The starting design was an 82-residue helical minibinder directed at an RNA polymerase sigma factor 70 region 4 type 2 domain-containing protein from Actinomycetota.

Target sequence: MDRAELTESVEFERFLATAEPRLRTALTAAYGPIDGRAAAVDALSWAWENWSRLSEMSNPIGYLFRVGQTSARRQHAKAFPLDVDLRVAADIRPWLDLDLARSLGELSEQQRLVVLLVHAFGWTVRETAEALELAPSTVQTHAERAIARLRQSLEGCDAHDR

Starting design: MEEEKLKELRKELEEIDDKYYEVVKKGDEDFEEEIEKLYEEAEKVYKKYENMKSLFVRIILFTYNAAFVLTAVYYIKEWRKK

Here is the predicted structure of the unmutated complex.
Amino acid sequence: MDRAELTESVEFERFLATAEPRLRTALTAAYGPIDGRAAAVDALSWAWENWSRLSEMSNPIGYLFRVGQTSARRQHAKAFPLDVDLRVAADIRPWLDLDLARSLGELSEQQRLVVLLVHAFGWTVRETAEALELAPSTVQTHAERAIARLRQSLEGCDAHDR
Amino acid sequence: MEEEKLKELRKELEEIDDKYYEVVKKGDEDFEEEIEKLYEEAEKVYKKYENMKSLFVRIILFTYNAAFVLTAVYYIKEWRKK
């Protein structure tokens, strides 16, 4: 392996150390443990093959989410599979917030993905905009409307939400 | 203030999530015991933050908890087929 290949390998490994957990967690939450995990692997494989191009991007994690999302959609994966086995999960994990799960199910797919990336995982508006192929102002609007809808839907739950 | 507490919460849950993926990747005979230990770790984080009156805290806790639960349910089912 020559010096240029060693340098690229080190740069990619450093990127991977911070990017892989974020990407894997987001895609698994978005598409489930099978399709989301496979999508993350596909996105990271793409990242290795295209590292020179990717390393020059301003929002590489958002772009990789898009690559993974394309892979998941080719497998006909549904985004945010909240209705799958949640009753079984509640028997195992009784502290699972089923009222919030129901309320999230009332959002559009894009609104759920914005809530997931921006509010659950703390992605920036710009990273999220890149990931979802939306304008940053649209991401902000989706985030605001989604939170308003969730607060409204949860009013009947004896909880103080902000 | 709240923003810093949200970052703290995410970091704690990310550490637990990383452990979940390590357990799932190994898939050994200790799978169920290791998942149960991680459930207990997550429960401690949940109790630490449950008194914060914030929809954002609920969203973070739910999203990580749902991801943990969906992963655990899937791999327990696959494990039991063996």

All structures described here, and all gains, losses and neutral outcomes, were computed rather than measured.

Binder helix 3 made most of the contacts. Its L55 lay against target I147 and R151, F56 against target H119 and I147, and F62 among target L82, L96, D97, L100, A101 and L104, while its R58 formed a salt bridge with target D97. On helix 1, R10 hydrogen-bonded to the backbone of target H119 and A120, and D17 and D18 paired with target R24. Helix 2 met target R93 and W95. Each design was compared with the parent sequence, meaning the best one so far.

## Design 1

With S54→G + L55→H + V73→L, the binder's predicted hold on the target loosened sharply. Binder L55 had rested on target I147 and R151, whereas histidine reached only R151. Position 54 had no lasting contact either way, and L73 met target A89. Binder Y75 also lost its hydrogen bond to target R37. Placing a polar ring on a greasy patch may have contributed to the loss.

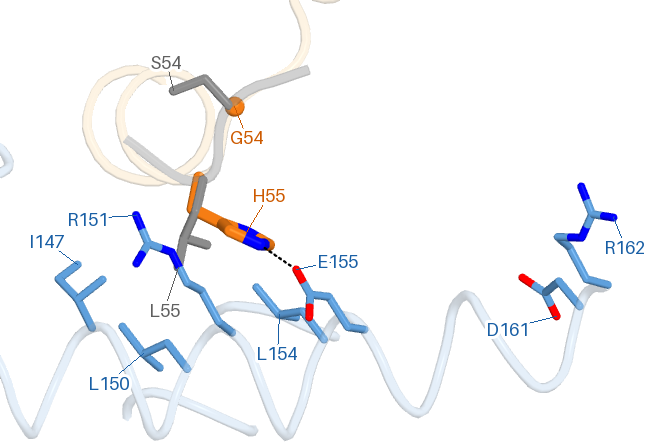
L55→H and S54→G near target I147, R151 and L154, with old side chains gray, new ones orange and target residues blue. In every panel, a dashed line is a polar contact in that particular model; a bond that most other predictions lack is treated as absent in the text.

## Design 2

If R10→E + Y39→L + A66→I were made, binding would probably be compromised. Binder R10 had hydrogen-bonded to the target backbone and lain along target F121 and G122. Glutamate, which cannot donate such bonds, only grazed target H119 and A120. Binder L39 gave up tyrosine's contact with target R93 and its hydrogen bond to W95. Closer contact between binder I66 and target L96 apparently did not compensate.

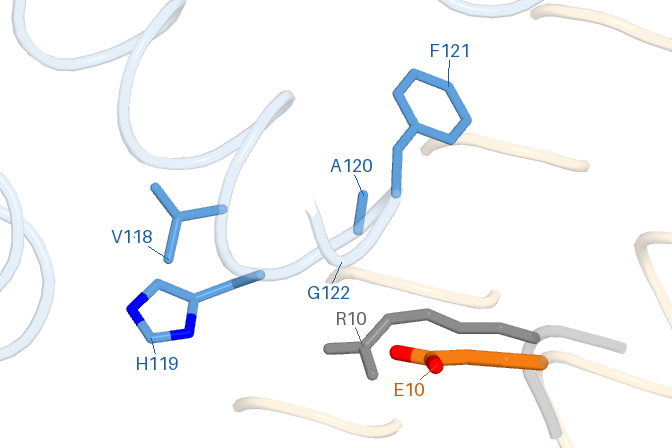
R10→E beside target H119, A120, F121 and G122.

## Design 3

The L55→P + N65→V + L70→P variant was expected to bind less tightly than the parent sequence. Binder P55 still touched target I147 and R151, V65 kept target W95 but lost L96, and P70 met target I92. Proline lacks a backbone amide hydrogen, so two of them may have distorted helix 3, where F62, V69 and Y74 each lost a contact.

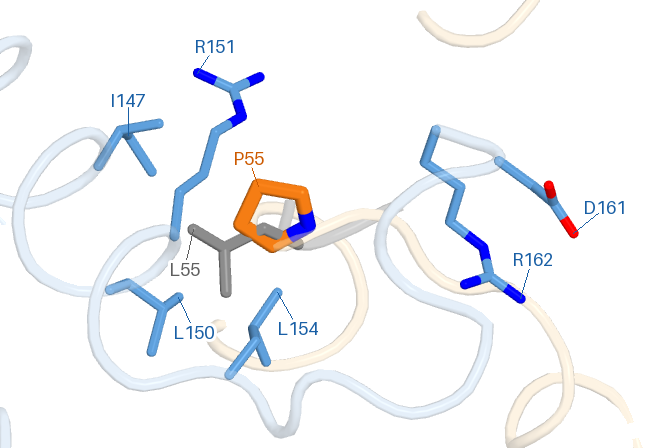
L55→P near target I147, R151 and L154.

## Design 4

Versus the parent sequence, Y21→F + L70→V was probably an equally good binder. Binder F21 lay against target R24 as tyrosine had, and also reached R37, suggesting that the hydroxyl was dispensable. Binder position 70 only brushed the target with either side chain. Neither change was retained.

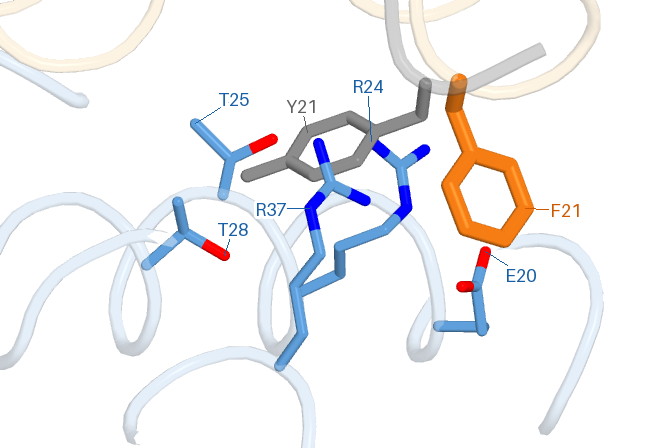
Y21→F near target R24 and R37.

## Design 5

The predicted effect of Y74→M + Y75→Q on binding was neutral. Methionine preserved the contacts of binder Y74 with target P33 and I34, so this nonpolar patch did not seem to need a ring. Binder Q75 lost tyrosine's hydrogen bond to target R37 at no evident cost. The parent sequence was kept.

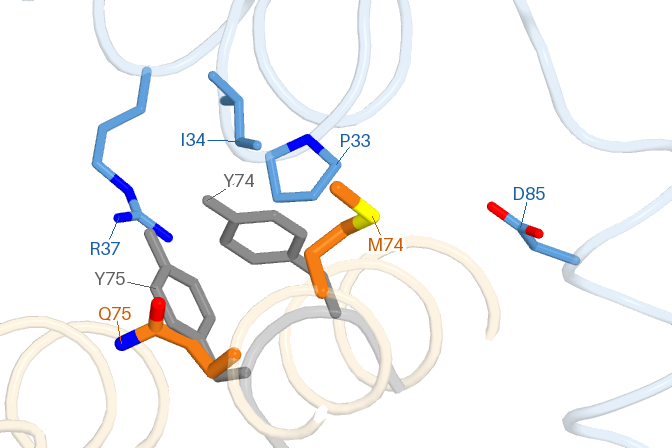
Y74→M and Y75→Q near target P33, I34 and R37.

## Design 6

With R10→L + E43→L + N65→W, the modelled grip on the target weakened greatly. No reliable placement of the binder emerged, so the new contacts could not be read. Leucine could not supply binder R10's hydrogen bonds to the target backbone, and tryptophan at binder position 65 might have crowded target W95, which both E43 and N65 had touched. Both explanations were conjectural.

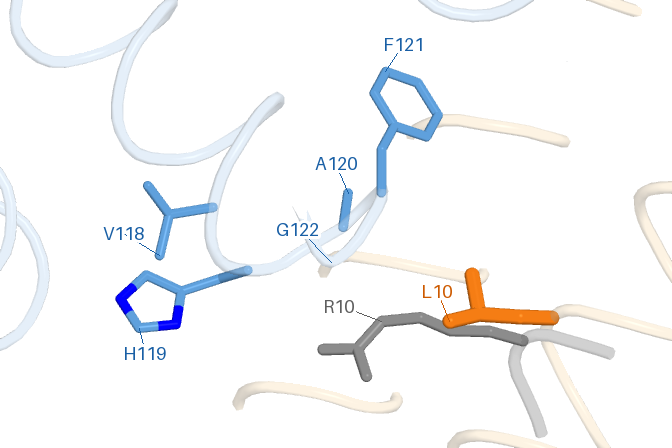
R10→L with target H119, A120 and F121.

## Design 7

If Y39→F + N65→L + V69→F were made, binding would probably be improved. Binder F39 kept target R93 but lost its contact and hydrogen bond with W95, which now bonded to binder E43. Binder L65 rested on target W95 without asparagine's contact with L96, while F69 added target L96 to A89 and R93. A more hydrophobic surface around the target tryptophan plausibly helped, although no single change could be credited. This design became the parent sequence.

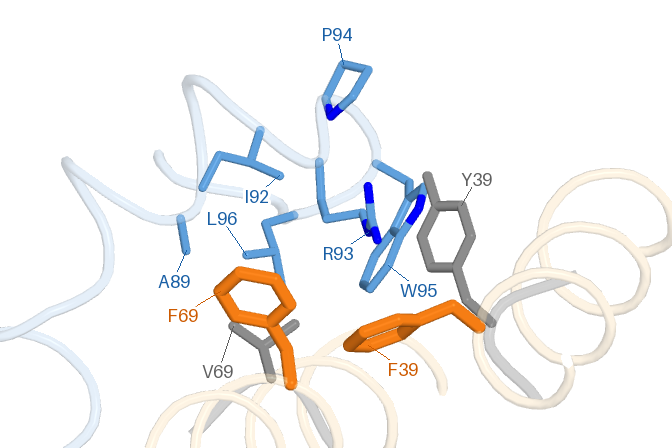
V69→F and Y39→F near target A89, R93, W95 and L96.

## Design 8

The A67→L + F69→V variant was predicted to bind more tightly than the parent sequence. Binder A67 had touched only target A29, whereas leucine extended to T28 and F121 as well. Restoring valine at binder position 69 gave up target R93 and L96, leaving A89. The gain therefore seemed more likely to come from leucine filling nonpolar space, though it was not tested alone. Both changes were carried forward into the new parent sequence.

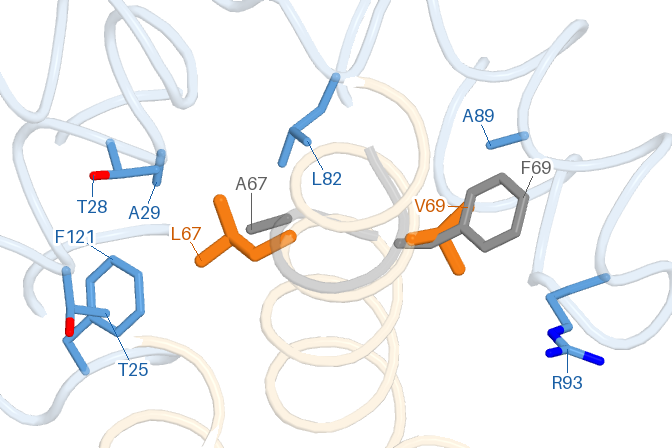
F69→V and A67→L near target T28, A29, A89 and F121.

## Design 9

Versus the parent sequence, Y21→F + K25→E + I60→V probably bound equally well. Binder F21 and V60 preserved contacts with target R24 and A120, respectively, and E25 came just within reach of target R37. Elsewhere, binder E36 and F39 lost target R93 and L67 lost target A29, while Y46 gained a hydrogen bond to the backbone of target P94. With no net benefit, the changes were dropped.

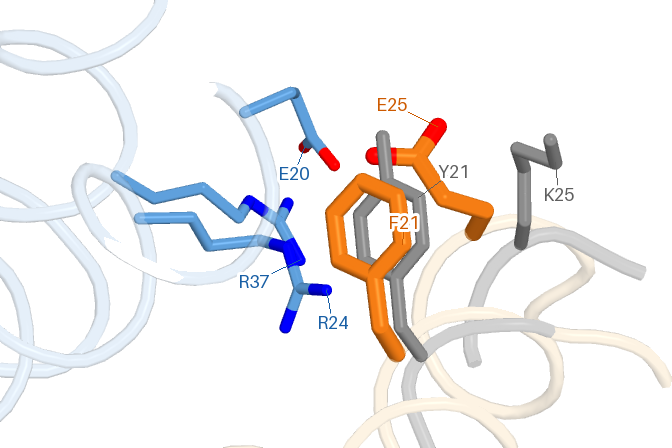
Y21→F and K25→E near target E20, R24 and R37.

## Design 10

The computed effect of R10→N + F56→N + L65→F on binding was a large reduction. Binder N10 lost arginine's backbone hydrogen bonds and merely skimmed target A120 and F121. Binder N56 hydrogen-bonded to target H119 but no longer covered I147, while F65 stayed on target W95. Short polar side chains were probably poor substitutes for arginine's reach and phenylalanine's broad nonpolar face.

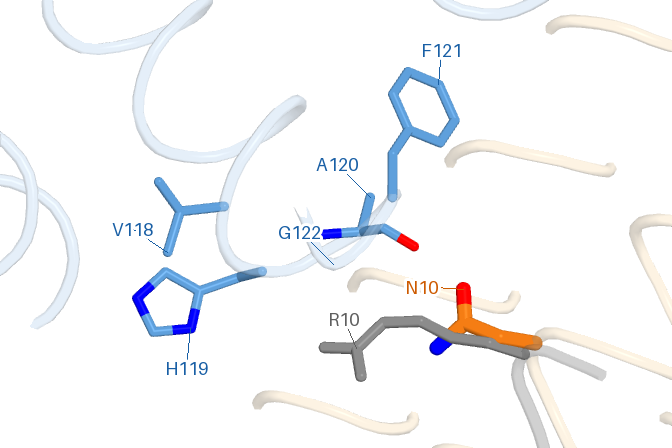
R10→N beside target H119, A120 and F121.

## Design 11

With F62→V + L65→M + Y74→W, the binder's predicted hold slackened. In the parent sequence, binder F62 sat among target L86, D97, L100, A101 and L104. Valine lost L86 and L104, which suggested an underfilled pocket. Binder M65 shifted from target W95 to L96, and W74 kept target P33 and I34.

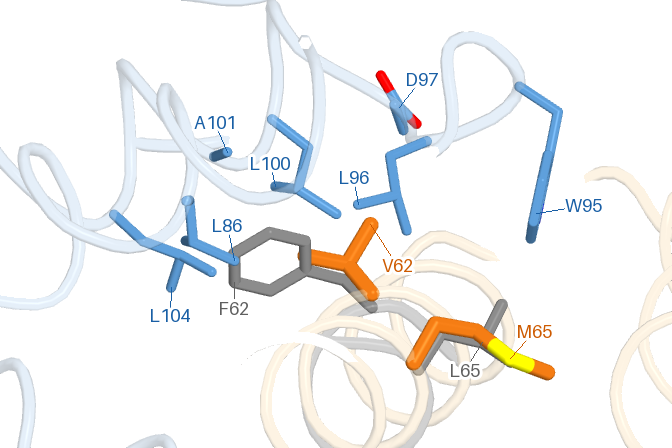
F62→V and L65→M among target L86, W95, L96, L100 and L104.

## Design 12

If L55→N + I60→V + L65→I were made, binding would probably be severely compromised. Binder N55 left target I147 and made only glancing contact with R151 and L154. Binder V60 stayed on target A120, as in the neutral design 9, and I65 touched target W95 and L96. Suspicion thus fell mainly on position 55, where a polar replacement had again uncovered target I147.

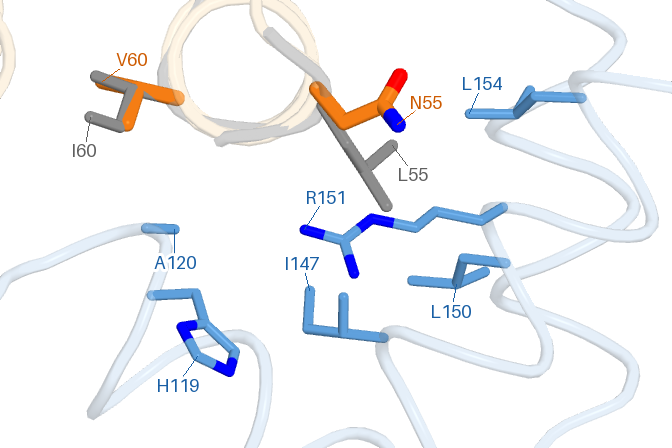
L55→N and I60→V near target A120, I147, R151 and L154.

## Design 13

The D17→G + Y21→D + E43→L variant was expected to bind as well as the parent sequence. Binder G17 lost aspartate's salt bridge to target R24 and hydrogen bond to T25. Binder D21 formed salt bridges with target R24 and R37, though close to the like-charged E20, so the relocated acid may have offset that loss. Binder L43 remained against target W95. These changes were not adopted.

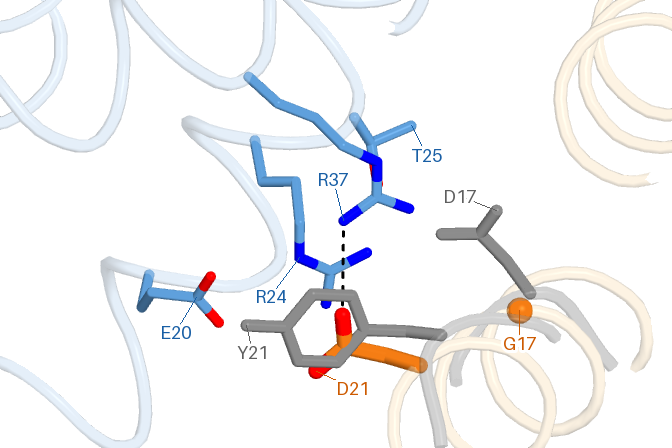
Y21→D and D17→G near target E20, R24, T25 and R37.

## Design 14

Versus the parent sequence, L6→I + L70→V was probably neither a stronger nor a weaker binder. Binder position 6 made no sustained target contact before or after. Binder V70 exchanged leucine's contacts with target L82 and D85 for one with P33, again suggesting that either aliphatic residue would serve. The parent sequence stayed in place.

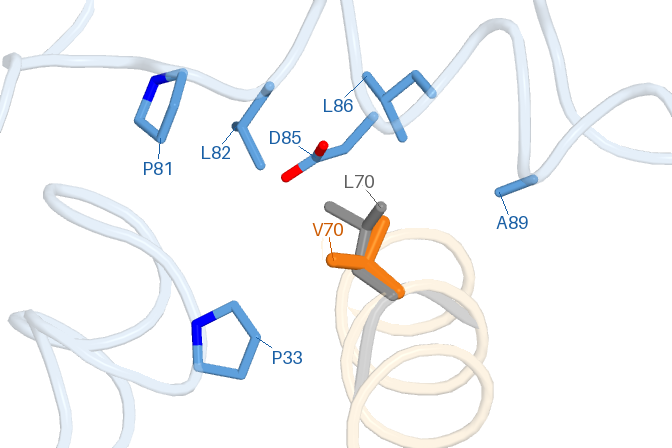
L70→V near target P33, L82 and D85.

## Design 15

The predicted effect of Y64→F + L65→Y + T71→D on binding was a reduction. Binder F64 kept target F121 but lost T25, Y65 remained on target W95, and I59 lost target H119. Binder D71 settled against target P33, which threonine had hardly reached, and gained a salt bridge with R37. This mixture of gains and losses did not clearly explain the result.

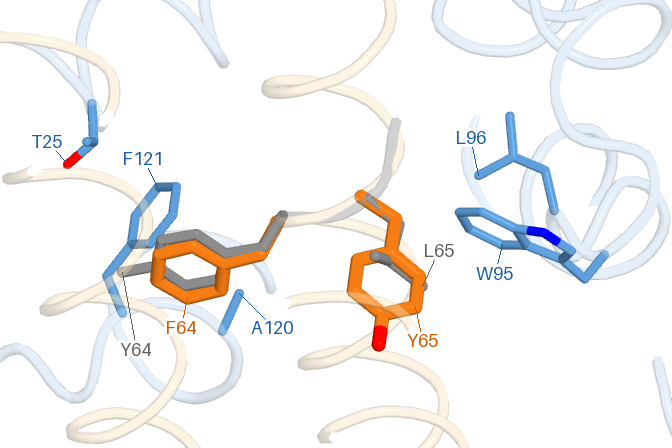
Y64→F and L65→Y near target T25, W95 and F121.

## Final design and target preferences

The best sequence was design 8, which differed from the start by Y39→F + N65→L + A67→L. It was predicted to bind far better than the starting design, with a confidently modelled interface.

Final design: MEEEKLKELRKELEEIDDKYYEVVKKGDEDFEEEIEKLFEEAEKVYKKYENMKSLFVRIILFTYLALFVLTAVYYIKEWRKK

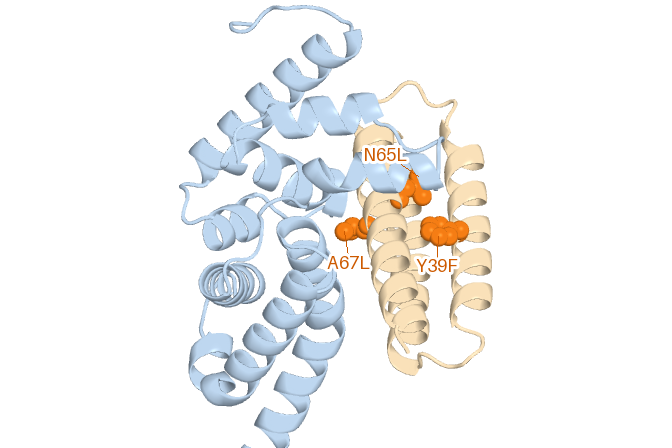
The whole final complex, with the target pale blue, the binder pale orange and side chains that differ from the start as orange spheres.

The predictions favored a largely hydrophobic face on binder helix 3: leucine at 55 against target I147, phenylalanine at 56 over target H119 and I147, and a large nonpolar residue at 62 reaching target L86 and L104. Leucine at 67 against target T28, A29 and F121 accompanied a gain, as did leucine at 65 with phenylalanine at 39 near target W95 and R93. The main polar preference was arginine at binder position 10, bonding to the backbone of target H119 and A120. Because changes always came in groups, these assignments remained inferences.

Binder positions 21, 43, 60, 70, 74 and 75 tolerated some substitution, and new salt bridges to target R24 or R37 brought no net predicted gain. The predictions argued against replacing binder R10, placing polar residues at 55 or 56, shrinking F62 or introducing prolines into helix 3. Every design with an aromatic residue at 65 also fared worse, although each carried other changes that could have been responsible.